The target is a MafI family immunity protein from Actinomycetes, possibly a single domain of it: MDSRQLHAAVLSLLAESPVTRDEVRADVQELVAAGEVELAFDTMCSWIFDDQLEIEHDHHVRLVALGEALGDTTSAPRLSELVRNHV

The starting binder is a nanobody, numbered sequentially along its chain: QVQLQESGGGLVQAGGSLRLSCAVSGITISDYLMYWYRQAPGKQRELVAIIFNEVNLWYADSAKGRFTISRDNTKNTVYLQMDNLKPEDTAVYYCNALLVANNYWGQGTQVTVSS

The two are predicted to dock like this:
Amino acid sequence: MDSRQLHAAVLSLLAESPVTRDEVRADVQELVAAGEVELAFDTMCSWIFDDQLEIEHDHHVRLVALGEALGDTTSAPRLSELVRNHV
Amino acid sequence: QVQLQESGGGLVQAGGSLRLSCAVSGITISDYLMYWYRQAPGKQRELVAIIFNEVNLWYADSAKGRFTISRDNTKNTVYLQMDNLKPEDTAVYYCNALLVANNYWGQGTQVTVSS
Repeated sequence: MDSRQLHAAVLSLLAESPVTRDEVRADVQELVAAGEVELAFDTMCSWIFDDQLEIEHDHHVRLVALGEALGDTTSAPRLSELVRNHV
Repeated sequence: QVQLQESGGGLVQAGGSLRLSCAVSGITISDYLMYWYRQAPGKQRELVAIIFNEVNLWYADSAKGRFTISRDNTKNTVYLQMDNLKPEDTAVYYCNALLVANNYWGQGTQVTVSS
């Protein structure tokens, strides 16, 4: 599945993410540039999970949807516990 | 300057159909991830559909089998065909364009489905 739009999707969600460490962001970006978009997505979600970073509801929904498009149904769903509760 | 203009909303009876349009200027939609969201009063905004490209589409469970997202790159316009509408589809529908740091929203179009 070759889609430049999926590459752009990973980079766009990284830019919106709470992942602020430059070396992590650079690692994700380098994986996308190498054509490893699925690994880049997994890496980004793993850092959000490992660092227990809170995410907005819309961001989580976009991550889940992108994961489904990439064939990765595990990386984003586990982040549901990190979704900020907005009432 | 970038502008997303939704249209095609209105009042429709349950079981009916509407086609929403999002006319875009200032950017090229084929470079962007294009989304449809909706928000009912007192509820959280929810993602309805995404078009990554003509092969990679995504739909929320509430929309699957009833809604179809598409685009016409020559008109720089994104569409949401909504069939078999239900009262719970009543909401303001928003078009959203995302590429890296650029995140643009339309003003929304009201869809009201009467029982």

The site is mostly helical, spanning target residues Ser3 to Glu16 and Asp58 to Ala69. It mixes small and hydrophobic side chains with charged ones. Every structure and effect described here comes from computational prediction, and none has been measured. Each variant is built on, and compared with, the best design so far, called the incumbent.

## Valine at 99

What does L99V do in CDR3, where the binder's Leu99 only grazes target Ser12? It is predicted to impair binding, and the variant cannot be placed reliably on the target. So faint a contact does not explain the loss.

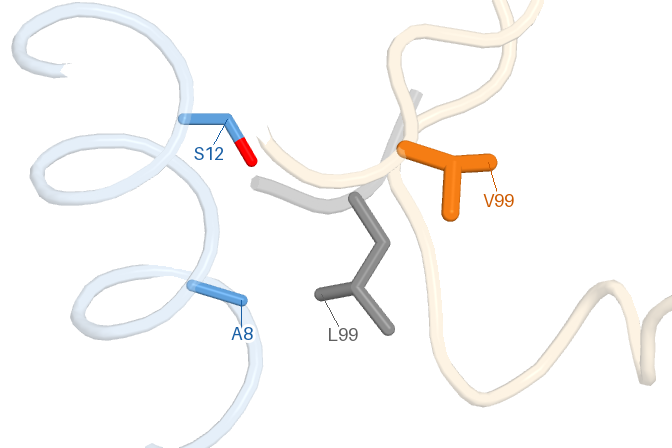
L99V near target Ala8 and Ser12, with the old side chain gray, the new one orange and target residues blue. The close-ups each come from a single predicted structure, whose polar contacts are dashed; the text follows the consensus of the predictions, so the two can differ.

## Tryptophan at 56

The binder's Asn56, in CDR2, brushes target Met1 and Ser3. How does N56W fare? It comes out behind in the prediction, with no dependable pose. The large indole ring may be hard to accommodate here.

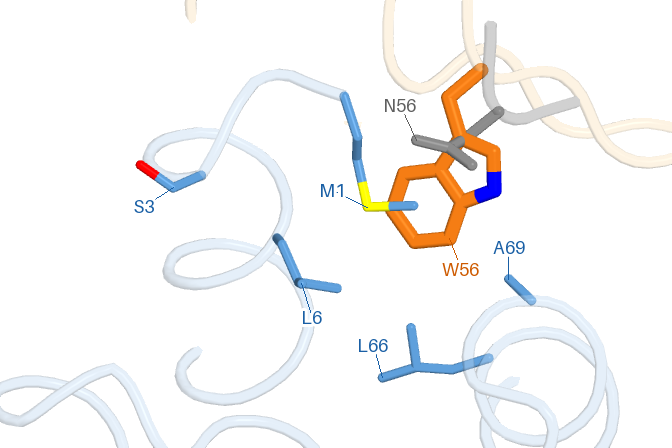
N56W with target Met1, Ser3, Leu6, Leu66 and Ala69.

## Aspartate at 30

What follows from S30D in CDR1, where the backbone of Ser30 hydrogen-bonds to target Gln5? The variant is predicted to bind better and becomes the incumbent. Asp30 keeps the backbone bond and adds a salt bridge to target Arg4, the likely source of the gain.

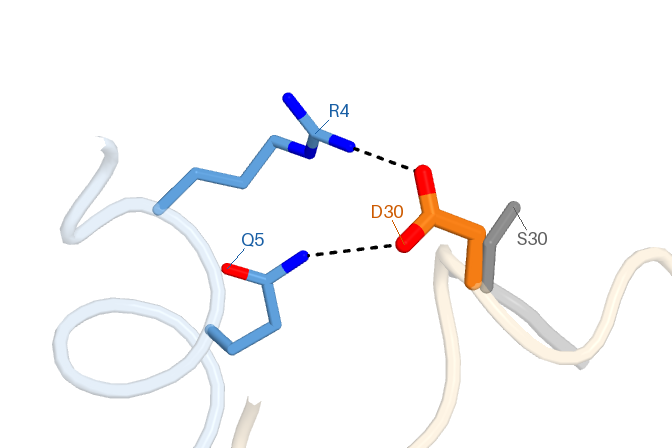
S30D beside target Arg4 and Gln5.

## Positions 31 and 52

The binder's Asp31 barely reaches target Arg4, while its Phe52 in CDR2 rests against Leu6, Ala9, Ala65, Leu66 and Ala69. What happens with D31E+F52M? The pair is predicted to diminish binding sharply, leaving the pose uncertain. Flexible methionine may cover that hydrophobic patch less well than a ring, though this variant cannot separate the edits.

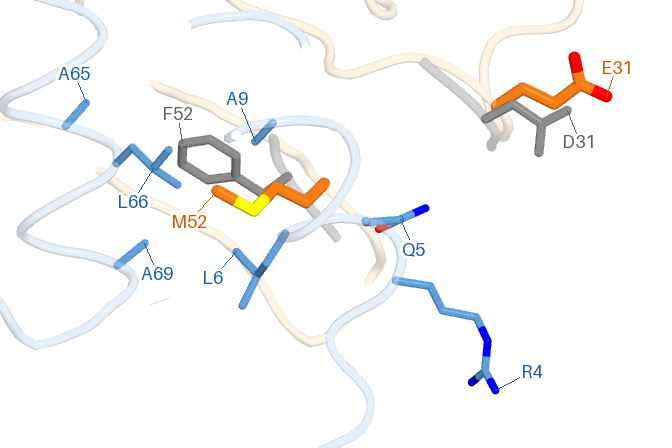
D31E+F52M with target Arg4, Leu6, Ala9, Ala65, Leu66 and Ala69.

## Positions 55 and 99

How does V55A+L99V compare, given that Val55 in CDR2 skims target Met1 and Leu99 skims Ala8 and Ser12? It falls far behind in the prediction and has no reliable pose. L99V has already been unfavorable alone, so V55A need not be responsible.

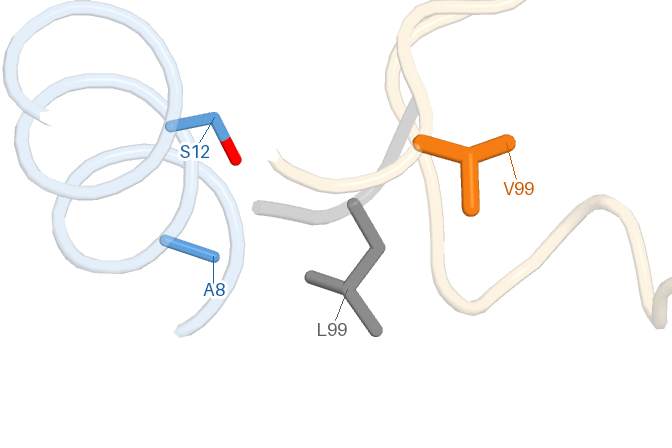
The L99V edit near target Ala8 and Ser12.

## Leucine at 30

What does D30L do, replacing the residue that pairs with target Arg4 and bonds through its backbone to Gln5? It is predicted to bind worse, and its placement is uncertain. Leucine cannot form a salt bridge, which supports the idea that negative charge helps here.

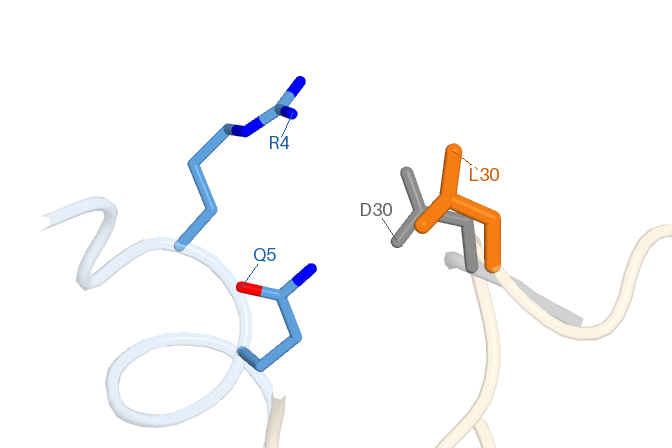
D30L beside target Arg4 and Gln5.

## Positions 53 and 56

In the incumbent's CDR2, Asn53 lies against target Gln5 and Asn56 against Leu6. What is the effect of N53D+N56D? It is predicted to impair binding severely, and no trustworthy pose emerges. The shapes hardly change, so charge is the probable cause, perhaps because carboxylates are costly to bury near Leu6. Either edit could be responsible.

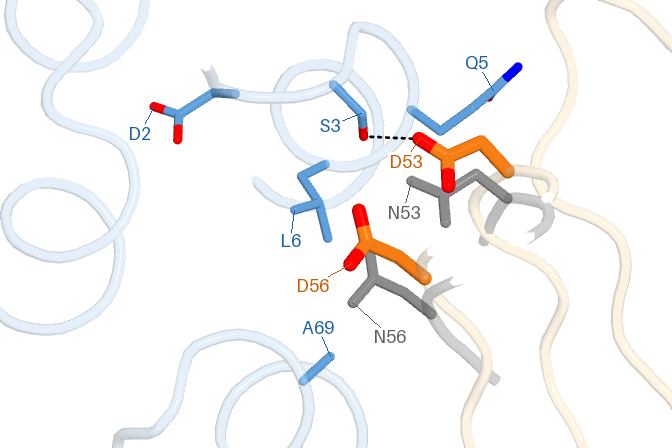
N53D+N56D with target Asp2, Ser3, Gln5, Leu6 and Ala69.

## Glutamate at 31

What about D31E alone, lengthening a side chain that only grazes target Arg4? Predicted binding is essentially unchanged, and the incumbent stays. Glu31 makes no consistent contact with the target. This points to F52M as the likely cause of the earlier pair's large loss.

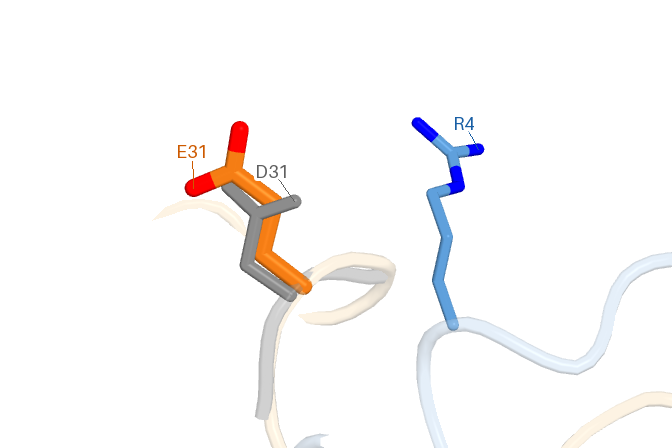
D31E near target Arg4.

## Phenylalanine at 56

How does N56F fare where the binder's Asn56 meets target Leu6? The variant is predicted to bind worse. Phe56 lies against both Met1 and Leu6, so the contacts alone do not explain the drop. Together with the tryptophan result, it suggests that bulky rings suit this position poorly.

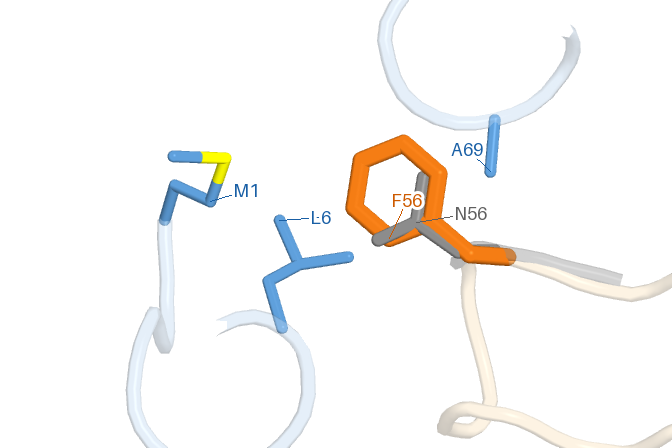
N56F with target Met1, Leu6 and Ala69.

## Asparagine at 33

The binder's Leu33, in CDR1, sits against target Ala9. What does L33N do? It is predicted to diminish binding greatly, with no settled pose. A polar amide facing alanine's methyl group may give up water without finding a hydrogen-bond partner.

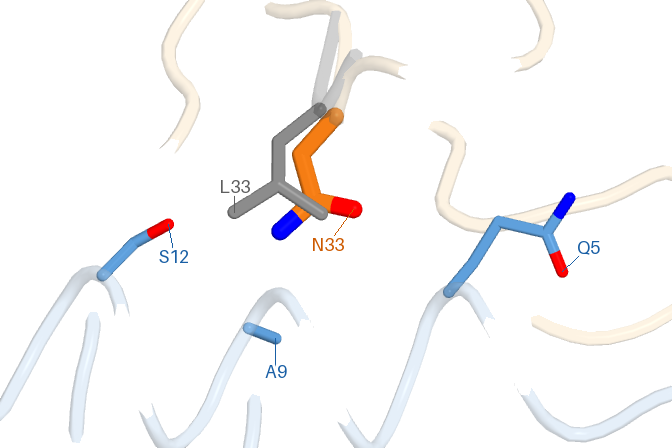
L33N laid onto the incumbent's pose, with target Gln5, Ala9 and Ser12.

## Phenylalanine at 58

What comes of W58F in CDR2, where Trp58 covers target Val61, Ala65 and Glu68 and hydrogen-bonds to Glu68? The variant comes out about level in the prediction and is not carried forward. Phe58 still contacts Ala65 and Glu68, so the hydrogen bond and the Val61 contact appear dispensable.

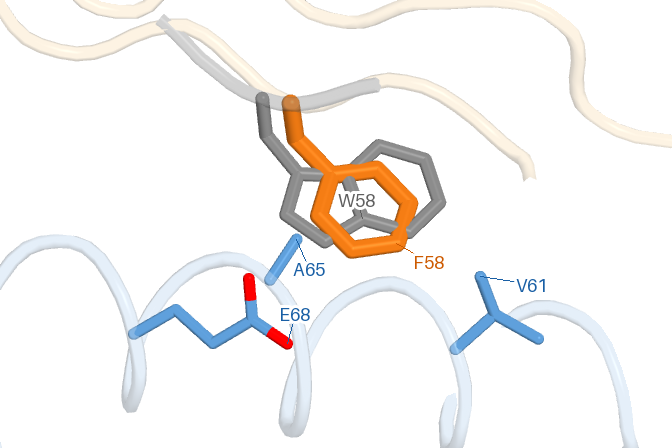
W58F with target Val61, Ala65 and Glu68.

## Valine at 99 with Asp30

How does L99V alone fare with Asp30 present and Leu99 lightly touching target Ala8 and Ser12? It is predicted to bind much worse, and the pose is unreliable. This edit thus suffices for a large loss without V55A. The contacts offer little explanation, but valine's branching close to the backbone may alter the shape of CDR3.

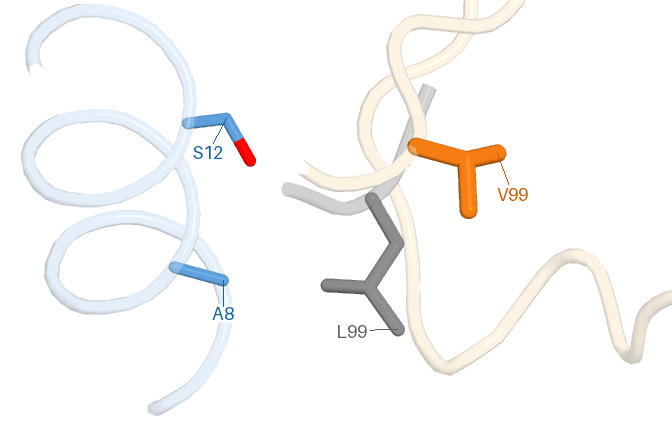
L99V near target Ala8 and Ser12.

## Lysine at 98, phenylalanine at 100

In CDR3, Leu98 rests on target Ser12 and Glu16, and the backbone of Val100 hydrogen-bonds to Ser12. What does L98K+V100F bring? It is predicted to boost binding greatly, and both edits enter the incumbent.

Phe100 keeps the backbone bond and adds contact with target Leu11. Lys98 lies along target Arg62 despite their like charges. Elsewhere, the binder's framework Tyr37 moves its hydrogen bond from Arg62 to Asp58, which it also packs against, and Leu33 gains contact with Gln5. The added hydrophobic contact and this rearrangement plausibly help, but neither edit can take the credit alone.

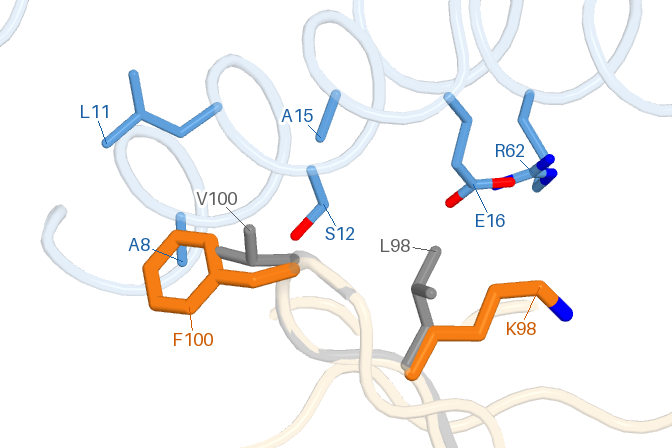
L98K+V100F with target Ala8, Leu11, Ser12, Ala15, Glu16 and Arg62.

## Aspartate at 98, asparagine at 100

What does K98D+F100N do, replacing the lysine beside target Arg62 and the ring on Leu11? It comes out behind in the prediction. Asp98 forms a salt bridge with Arg62 and a hydrogen bond with Ser12, and the binder's Asn103 gains a bond to Glu16. However, Asp98 also sits near the negative Glu16, and Asn100 hardly touches Leu11 or Ser12. Repulsion, lost packing or both may outweigh the new bonds.

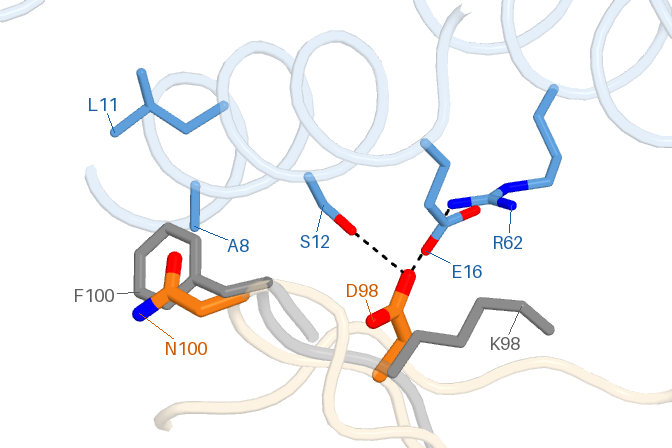
K98D+F100N with target Ala8, Leu11, Ser12, Glu16 and Arg62.

## Alanine at 33

The binder's Leu33 now presses on target Gln5 and Ala9. How does L33A fare? It is predicted to improve binding substantially and becomes the incumbent.

Ala33 itself only brushes Gln5, and Asn56 loses its contact with target Leu6. Meanwhile Tyr32 settles on target Ala8, the Lys98 backbone bonds to Ser12, and Asn103 bonds to Glu16. A smaller side chain probably lets the loops seat better, without the polarity that asparagine brought.

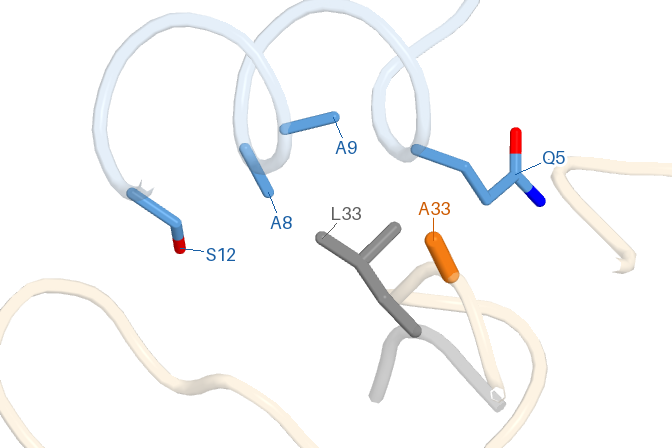
L33A with target Gln5, Ala8, Ala9 and Ser12.

## Positions 52 and 98

Phe52 covers target Leu6, Ala9, Ala65, Leu66 and Ala69, while Lys98 lies against Arg62 and bonds through its backbone to Ser12. What is the result of F52V+K98E? It is predicted to bind far worse, with no credible pose. Valine may leave the hydrophobic patch underfilled, and glutamate may be repelled by target Glu16, but the effects cannot be separated.

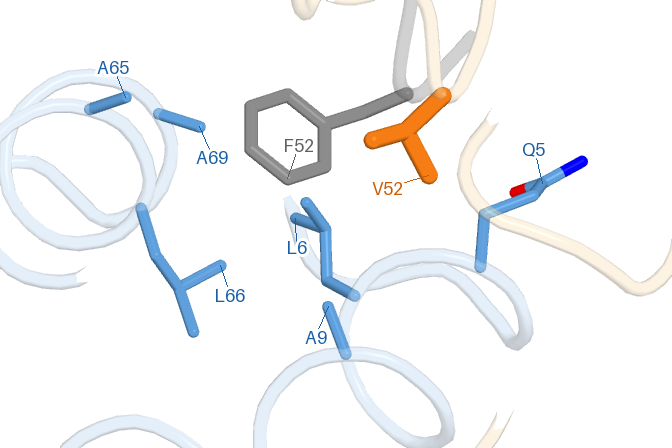
F52V laid onto the incumbent's pose, with target Gln5, Leu6, Ala9, Ala65, Leu66 and Ala69.

## What this target wants

The best design carries S30D+L33A+L98K+V100F. It is predicted to bind far better than the start, and its interface is modelled with confidence: QVQLQESGGGLVQAGGSLRLSCAVSGITIDDYAMYWYRQAPGKQRELVAIIFNEVNLWYADSAKGRFTISRDNTKNTVYLQMDNLKPEDTAVYYCNAKLFANNYWGQGTQVTVSS

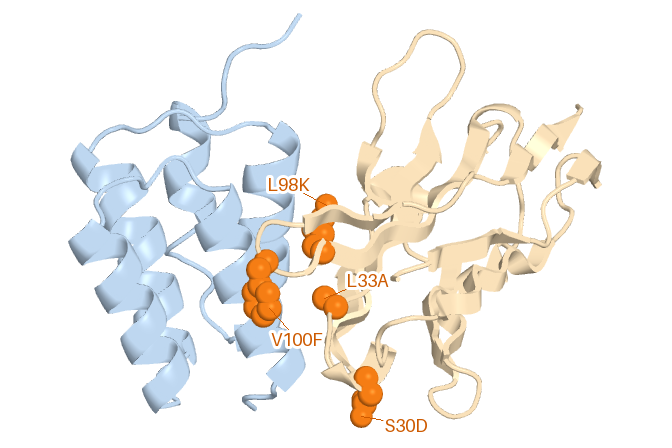
The final complex, with the target pale blue, the binder pale orange and the side chains that differ from the start as orange spheres.

The predictions favor a binder with phenylalanine at 52, spanning the target's hydrophobic patch of Leu6, Ala9, Ala65, Leu66 and Ala69. They favor an aspartate at 30 to meet Arg4, and a small nonpolar residue at 33. Either tryptophan or phenylalanine serves at 58, over Ala65.

In CDR3, Lys98 and Phe100 are favored as a pair, with the ring on target Ala8 and Leu11 and both backbones bonding to Ser12. The binder's Tyr37 and Asn103 add hydrogen bonds to Asp58 and Glu16, though neither is varied here. Leucine is best kept at 99 despite its slight contact.

The predictions disfavor valine at 99, leucine at 30, asparagine at 33, bulky rings at 56 and paired aspartates at 53 and 56. Variants that replace Phe52 or put an acid at 98 also fall behind, although each carries a second edit.